The target was a type II toxin-antitoxin system HicB family antitoxin from an unclassified Psychrobacter, possibly a single domain of that protein.

Target sequence: MTNKQHFSYKNYTGSIEYSTEDMCLFGKVQMIQDLVMYDGETLPELQMAFEAAVDEYLEMCVEENKCPNRPCSGSFNIRMPEELHRQCINEANILGLNLNKFINQCIDFYFYNKELKIGGVSKSMLE

Starting minibinder sequence: GSGANYVRMRIDEDLNVVAEASPNFSSRLLSRALNELEERIERVEDPELKERLKRQLFSAWRKLSRRLAQ

Folding the sequences together gives this model.
């Protein structure tokens, strides 16, 4: 089981950070355009503050008729250099995968290798 | 719930700084949020826009700071 250092609530992710200068915990809602920050003295207080911040953000979006950002939906747009894009398509076809599955496997291997700290191991996923 | 501390700041679609805070926000959270947004504003390439956003950030700081003094 990996060590998780983030809160999750209504598909939003919130960071958990500390300040030795202020002797407190703080964080921000990640992957949205708004800068939404919160703090607390304990992890339970910080979690409550994070969840309240998300609720307020969503409430503001309704009041302002704004479409809320959804940074943890599992879908997003990326832009690749043309050559890399072609290489990904070709490799996915060789492996019998659609592009979406191929990219997800590459990302899974990154996190797997990062956890094991094995240099040069990504070769096995791309063969 | 009551007692939760959060600050929300953004640069909206019209390129204006908007800031809101919970009823009981802390000065340390305000300072941290201002520093973070100032760093984002410093990365703006258009110098005229950057200066306008800095002025708006200062105005937001003054408005929220008055709430802390009450």
């Amino acid at each position: 089981m990996t060590n998780k250092q983030h809160f999750s609530y209504k598909n939003y992710t919130g960071s958990i950070e500390y300040s030795t200068e202020d002797m407190c915990l703080f964080g921000k809602v990640q992957m949205i355009q708004d800068l939404v920050m919160y703090d607390g003295e304990t992890l339970p207080e910080l979690q409550m503050a994070f969840e309240a911040a998300v609720d307020e953000y969503l409430e503001m979006c309704v009041e302002e008729n704004k479409c809320p950002n959804r940074p943890c939906s599992g879908s997003f747009n990326i832009r690749m250099p043309e050559e890399l894009h072609r290489q990904c398509i070709n490799e996915a076809n060789i492996l019998g995968l659609n592009l979406n599955k191929f990219i997800n496997q590459c990302i899974d291997f990154y996190f797997y290798n990062k956890e094991l700290k094995i240099g040069g191991v990504s070769k096995s996923m791309l063969e | 719930g009551s007692g939760a501390n959060y600050v929300r700041m953004r640069i909206d679609e019209d390129l204006n700084v908007v800031a809101e805070a919970s009823p009981n926000f802390s000065s340390r959270l305000l300072s941290r949020a201002l520093n973070e947004l100032e760093e984002r504003i410093e990365r703006v390439e258009d110098p005229e826009l950057k200066e306008r956003l800095k002025r708006q950030l200062f105005s937001a700081w003054r408005k929220l700071s008055r709430r802390l003094a009450q």

All structures and binding effects described here came from computation, and none was measured.

## Design 1: positions 28 and 36

The change p.Arg28Ile/p.Glu36Tyr reduced predicted binding relative to the starting design, which remained the parent. Both positions lay in the binder's first helix. Arg28 had rested against target Asp22 and Cys24 and formed salt bridges with Asp39 and Glu41, while binder Glu36 had paired with target Lys28 and touched Leu35. Neither replacement carried a charge to sustain those pairings, but the variant could not be placed reliably on the target, so its contacts were unknown.

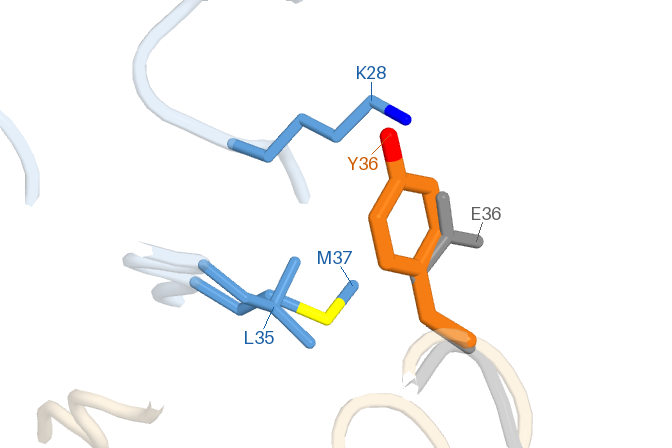
p.Glu36Tyr overlaid on the parent's pose near target Lys28, Leu35 and Met37, with the old side chain gray, the new one orange and target residues blue. Here and below, any dashes link polar atoms that lie close in one sampled model; the text counts only contacts that most of the models share.

## Design 2: positions 1 and 38

Predicted binding was essentially unchanged by p.Gly1Asn/p.Glu38Gln, and the parent was kept. Neither the binder's N-terminal residue nor position 38, in its first helix, made lasting contact with the target before or after, which probably explained their tolerance.

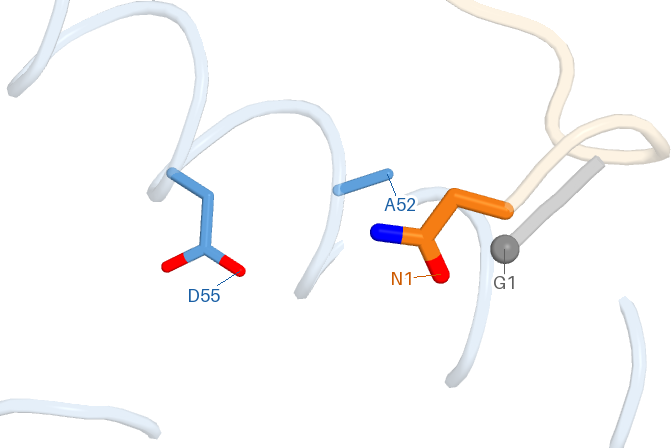
p.Gly1Asn near target Ala52 and Asp55, with the parent overlaid on the new pose.

## Design 3: positions 28 and 36

With p.Arg28Ile/p.Glu36Arg, computed binding went down, and the pair was discarded. Once more, no dependable pose emerged. Isoleucine could not reproduce the salt bridges of binder Arg28, and arginine at position 36 would have brought a positive charge toward target Lys28. Either effect could have contributed.

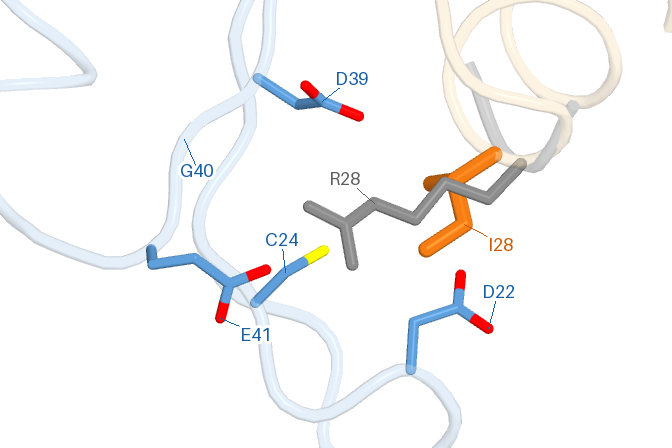
p.Arg28Ile overlaid on the parent's pose, with target Asp22, Cys24, Asp39, Gly40 and Glu41.

## Design 4: positions 4 and 10

The design carrying p.Ala4Gly/p.Arg10Tyr ranked about level with the parent and did not replace it. Glycine reduced the contact between the binder's N-terminal loop and target Ala49 to a graze, shared with Ala52. In the binder's first strand, Tyr10 still lay against target Asp34 and hydrogen-bonded to Glu64, but lacked the arginine's salt bridges to both. It also removed a positive charge near target Lys66. Binder Arg8 took over the pairing with Glu64, though it too approached Lys66, so gains and losses may have cancelled.

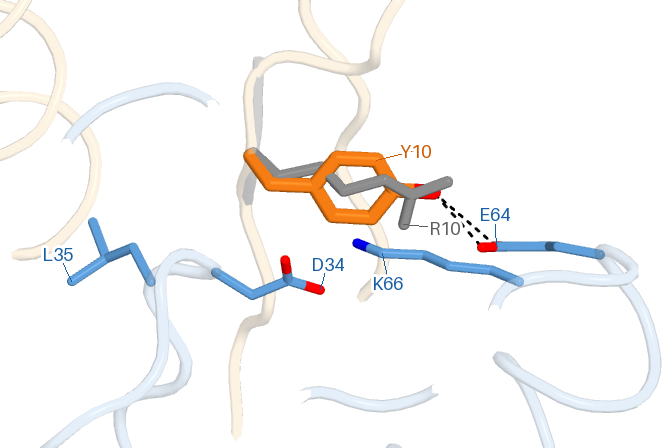
p.Arg10Tyr with target Asp34, Leu35, Glu64 and Lys66, the parent overlaid on the new pose.

## Design 5: positions 5 and 62

Predicted affinity increased with p.Asn5Arg/p.Arg62Glu, and this design became the parent. Binder Asn5, in the first strand, had hydrogen-bonded to target Asp39, including a bond between their backbones. Arginine preserved the backbone bond, lay along Asp39 and formed salt bridges with both Asp39 and Glu41. A long, positive side chain suited this acidic patch and was the likelier source of the gain. Position 62, in the binder's second helix, stayed clear of the target, although its contribution was not tested separately.

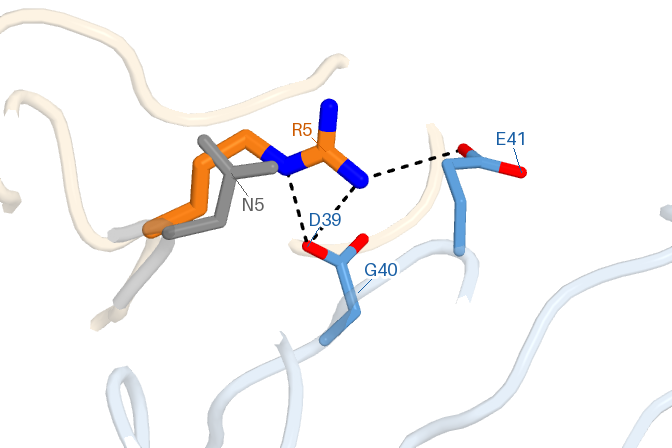
p.Asn5Arg with target Asp39, Gly40 and Glu41.

## Design 6: positions 1 and 40

The change p.Gly1Phe/p.Arg40Leu left predicted binding about the same and was not retained. Binder residue 1 still had no stable contact. Leucine at position 40, in the first helix, gave up the arginine's hydrogen bond to the backbone of target Gln33, while binder Tyr6 gained contact with target Ala52. The bond to Gln33 therefore appeared dispensable in this setting.

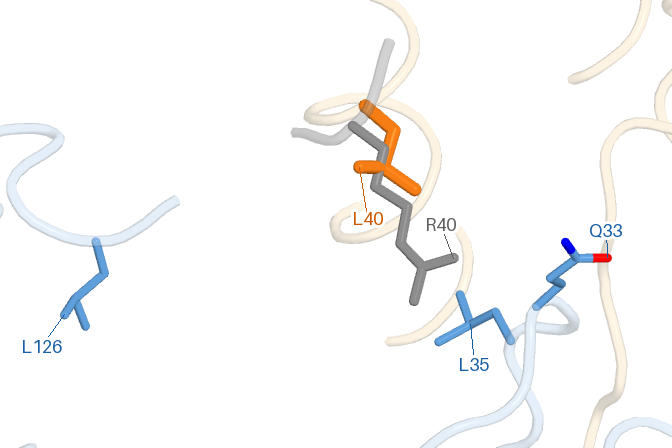
p.Arg40Leu with target Gln33, Leu35 and Leu126.

## Design 7: position 41

Computed binding held roughly steady with p.Ile41Thr, so the parent stood. Neither side chain at this position in the binder's first helix engaged the target. Elsewhere, binder Tyr6 reached target Ala52 and binder Arg8 paired with target Glu56, without evident benefit.

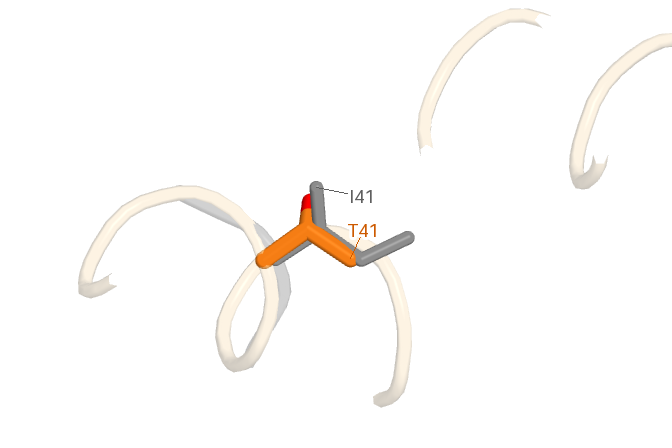
p.Ile41Thr with the parent overlaid on the new pose and no target residue close enough to be drawn.

## Design 8: positions 4 and 36

The change p.Ala4Trp/p.Glu36Met was predicted to diminish binding greatly and was dropped. Tryptophan extended the binder's loop contact from target Ala49 to Met48 and Ala52. Binder Met36 lay against target Lys28, Leu35 and Met37, but could not form the glutamate's salt bridge with Lys28. The added nonpolar contact thus brought no net advantage. As in designs 1 and 3, a setback accompanied the removal of Glu36, suggesting that its charge mattered, although the bulky tryptophan may also have been costly.

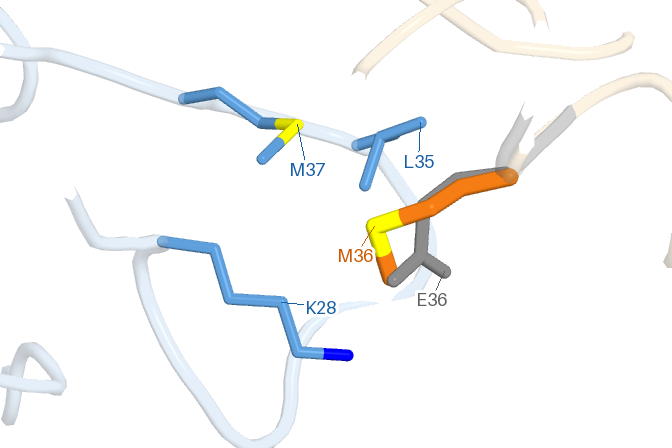
p.Glu36Met with target Lys28, Leu35 and Met37, the parent overlaid on the new pose.

## Design 9: position 20

Predicted binding was improved by p.Glu20Val, which was carried forward into a new parent. Glu20, in the binder's second strand, had made no persistent target contact, and valine only brushed target Glu56. Binder Arg8 gained a salt bridge to Glu56, and binder Tyr6 met target Ala52, but both contacts had also appeared in design 7 without benefit. More plausibly, the change removed a negative charge near Glu56 and supplied a β-branched residue well suited to a strand.

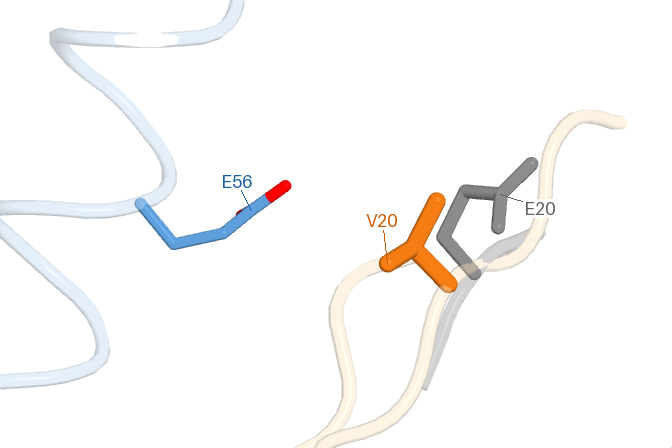
p.Glu20Val beside target Glu56.

## Design 10: positions 11 and 59

Computed binding went down sharply with p.Ile11Leu/p.Ser59Arg, and the parent was retained. Neither position, in the binder's first strand and second helix respectively, held a contact with the target before or after. Binder Arg8 gained contacts with target Tyr57 and Glu64, and binder Arg40 came near the like charge of target Lys28. These shifts did not readily explain so large a loss.

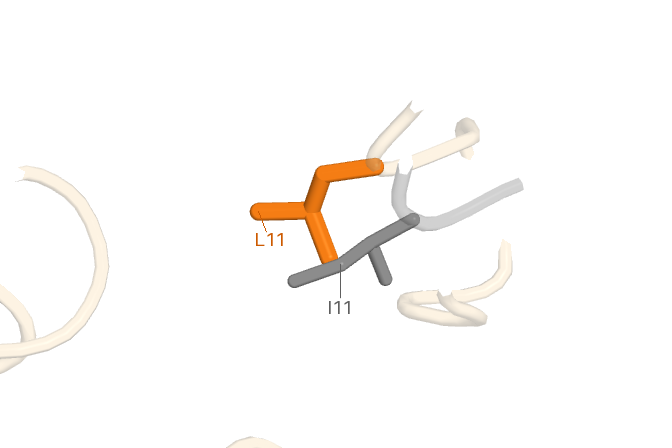
p.Ile11Leu, with no target residue near enough to be drawn.

## Design 11: positions 8 and 28

The design with p.Arg8Lys/p.Arg28Ala ranked far lower than the parent and was set aside. Lysine in the binder's first strand kept the salt bridge to target Asp34 and the contacts with Val36 and Met60, and reached Tyr57, but lost the bridge to Glu56. Binder Ala28 still touched target Asp22, without the ionic pairing that Arg28 had made there in the parent. Arginine's broad guanidinium group may have linked the acidic residues around position 8 better than lysine could, but this design alone could not apportion the loss.

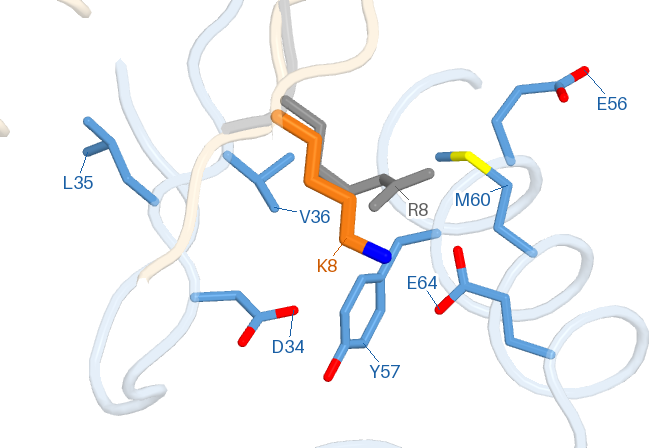
p.Arg8Lys among target Asp34, Leu35, Val36, Glu56, Tyr57, Met60 and Glu64.

## Design 12: position 10

Predicted affinity decreased with p.Arg10Trp, leaving the parent in place. Tryptophan stayed against target Asp34 but lost the salt bridges to Asp34 and Glu64 and the contact with Met60. Binder Arg8 switched from target Glu56 to Glu64, close to the positive Lys66. Because tyrosine had been tolerated in design 4, loss of charge was probably not the whole explanation. Tryptophan's greater bulk, and the absence of tyrosine's hydrogen bond to Glu64, may have made the difference.

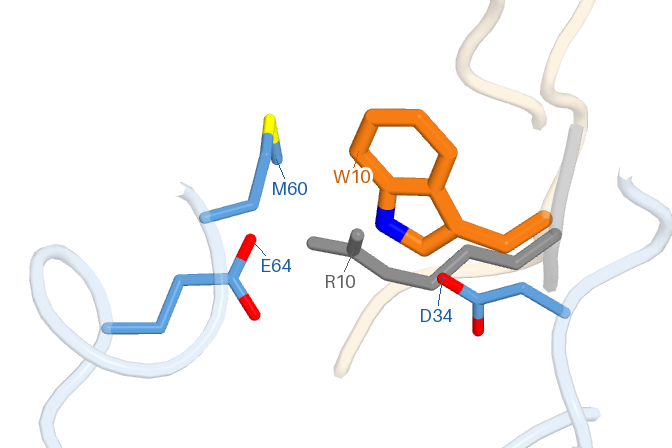
p.Arg10Trp with target Asp34, Met60 and Glu64, the parent overlaid on the new pose.

## Design 13: positions 6 and 40

Predicted binding was greatly reduced by p.Tyr6Phe/p.Arg40Ile, and neither change was kept. The variant's position on the target was uncertain. In the parent, Tyr6 of the first strand had nestled against target Tyr38, Ala52, Ala53 and Glu56, and binder Arg40 had bonded to the backbone of target Gln33. Since leucine had been tolerated at position 40, loss of that bond seemed an insufficient cause. The missing tyrosine hydroxyl might have mattered, as might placing a β-branched isoleucine in a helix.

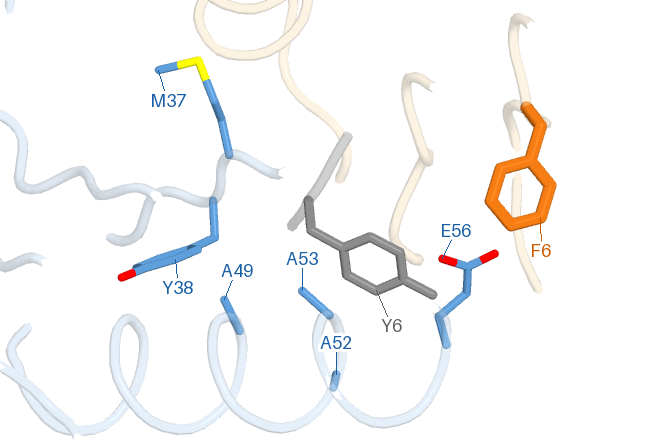
p.Tyr6Phe overlaid on the parent's pose, with target Met37, Tyr38, Ala49, Ala52, Ala53 and Glu56.

## Design 14: position 29

On its own, p.Leu29Lys was predicted to diminish binding severely, and it was rejected. Leu29, in the binder's first helix, had covered the target strand at Met37, Tyr38 and Asp39. The lysine variant gave no trustworthy pose. Despite the acidic residues nearby, the site appeared to need a nonpolar side chain, probably because partly burying a charge was costly.

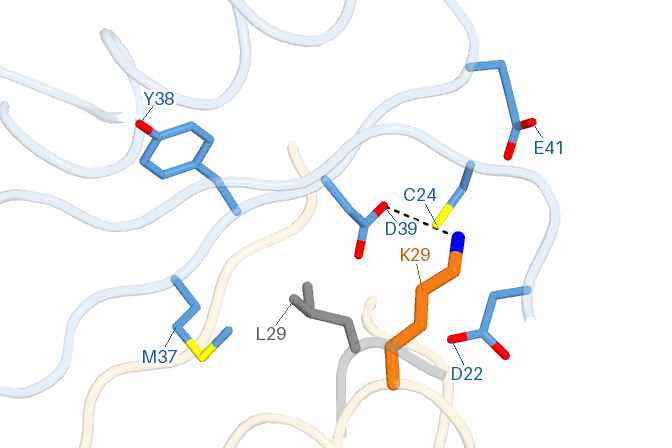
p.Leu29Lys with target Asp22, Cys24, Met37, Tyr38, Asp39 and Glu41.

## Design 15: positions 28 and 37

The change p.Arg28Ala/p.Leu37Phe was predicted to boost binding, and the design became the parent. Binder Ala28 again touched target Asp22 without a salt bridge. Further along the same helix, Leu37 had scarcely reached target Leu35, whereas the larger phenylalanine settled against it, as did binder Arg40. Better coverage of this hydrophobic residue was a plausible source of the gain, though phenylalanine was not tested alone. The result also showed that Arg28 was not essential, pointing toward Lys8 as the likelier liability in design 11.

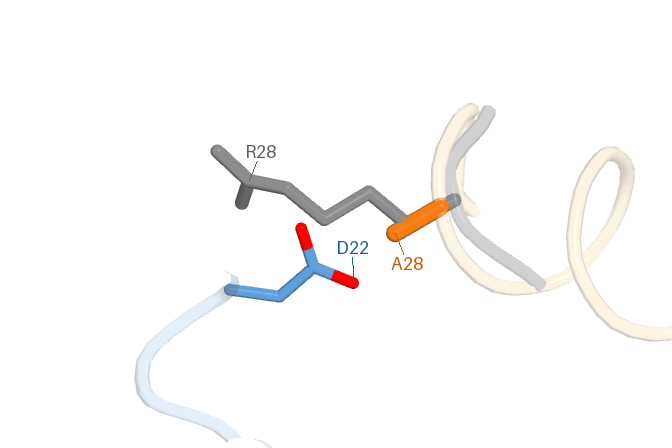
p.Arg28Ala beside target Asp22.

## Design 16: positions 32 and 37

With p.Arg32Glu/p.Phe37Met, predicted affinity decreased steeply, and the parent was unchanged. Arg32, in the binder's first helix, had formed a salt bridge with target Asp22 and lain across Phe26 and Met37. Glutamate kept only the contact with target Met37. The binder's new methionine still touched target Leu35, so the charge reversal seemed the more probable cause, though a cost from losing the aromatic ring could not be excluded.

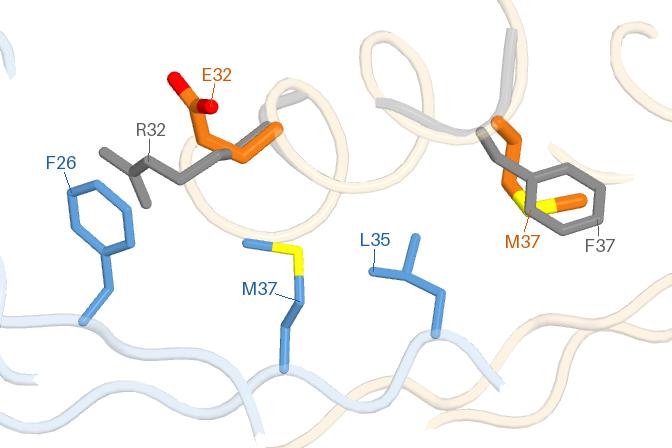
p.Arg32Glu/p.Phe37Met with target Phe26, Leu35 and Met37, the parent overlaid on the new pose.

## Design 17: positions 6 and 40

Applied to the newer parent, p.Tyr6Phe/p.Arg40Ile again ranked far lower and was discarded. Binder Tyr6 had occupied the same site beside target Tyr38, while binder Arg40 had now contacted target Leu35 as well as Gln33. With no reliable pose, the repeat reinforced the earlier result without separating the two changes.

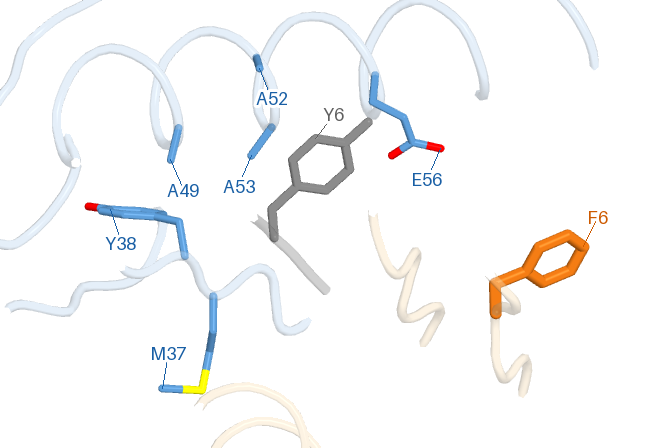
p.Tyr6Phe overlaid on this parent's pose, near target Met37, Tyr38, Ala49, Ala52, Ala53 and Glu56.

## Design 18: positions 10 and 29

Computed binding went down heavily with p.Arg10Met/p.Leu29Glu, and the pair was not adopted. Binder Met10 spread across target Asp34, Tyr57, Met60 and Lys66, but binder positions 8 and 10 both lost their salt bridges to Asp34. Binder Glu29 gave up the contacts with target Met37 and Tyr38 and brought a negative charge near Asp22, while binder Ser26 lost its hydrogen bond to target Asp39. Together with design 14, this suggested that position 29 tolerated neither charge, although Met10 may have shared the cost.

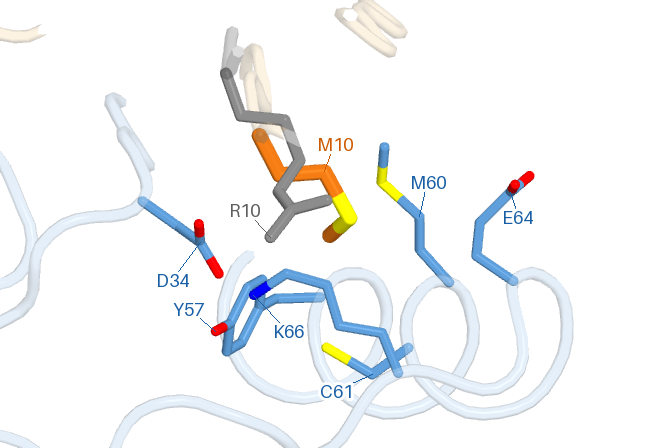
p.Arg10Met with target Asp34, Tyr57, Met60, Cys61, Glu64 and Lys66.

## The final design and the target's preferences

Design 15 was the best overall. It carried p.Asn5Arg/p.Glu20Val/p.Arg28Ala/p.Leu37Phe/p.Arg62Glu, ranked far higher than the starting design and had a confidently predicted interface.

Final sequence: GSGARYVRMRIDEDLNVVAVASPNFSSALLSRALNEFEERIERVEDPELKERLKRQLFSAWEKLSRRLAQ

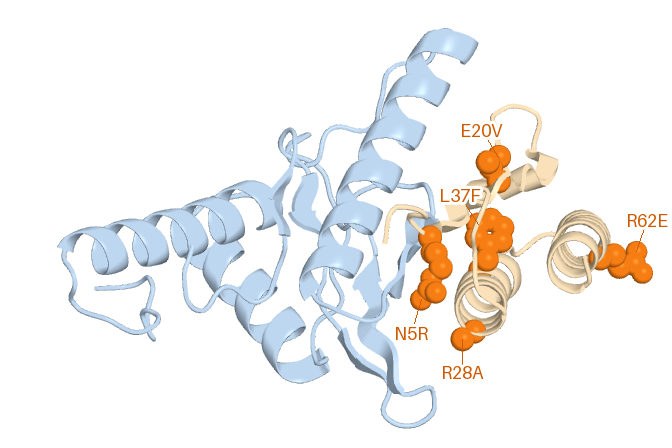
The final complex, with the target pale blue, the binder pale orange and the side chains that differ from the start shown as orange spheres.

The predictions favored a binder strand whose residues 5, 7 and 9 paired backbone to backbone with target Asp39, Met37 and Leu35. Along it, they favored arginine at position 5 for target Asp39 and Glu41, tyrosine at 6 beside target Tyr38, and arginine at 8 between target Asp34 and Glu56. Position 10 accepted arginine or, in one pairing, tyrosine. On the second strand, valine was preferred to glutamate at position 20, near target Glu56.

In the binder's first helix, the favored pattern was nonpolar Leu29 over target Met37 and Tyr38, and Phe37 against target Leu35, with Arg32 meeting target Asp22 and Glu36 meeting target Lys28. Alanine sufficed at position 28 alongside Phe37.

The clearest things to avoid were a charge at binder position 29 and tryptophan at 10. Evidence from paired changes also argued against lysine at 8, an acid at 32, loss of the acid at 36, Phe6 combined with Ile40, and Leu11 combined with Arg59. Added nonpolar contact brought no predicted gain when it came at the expense of the charge pairings at binder positions 8, 10 or 36.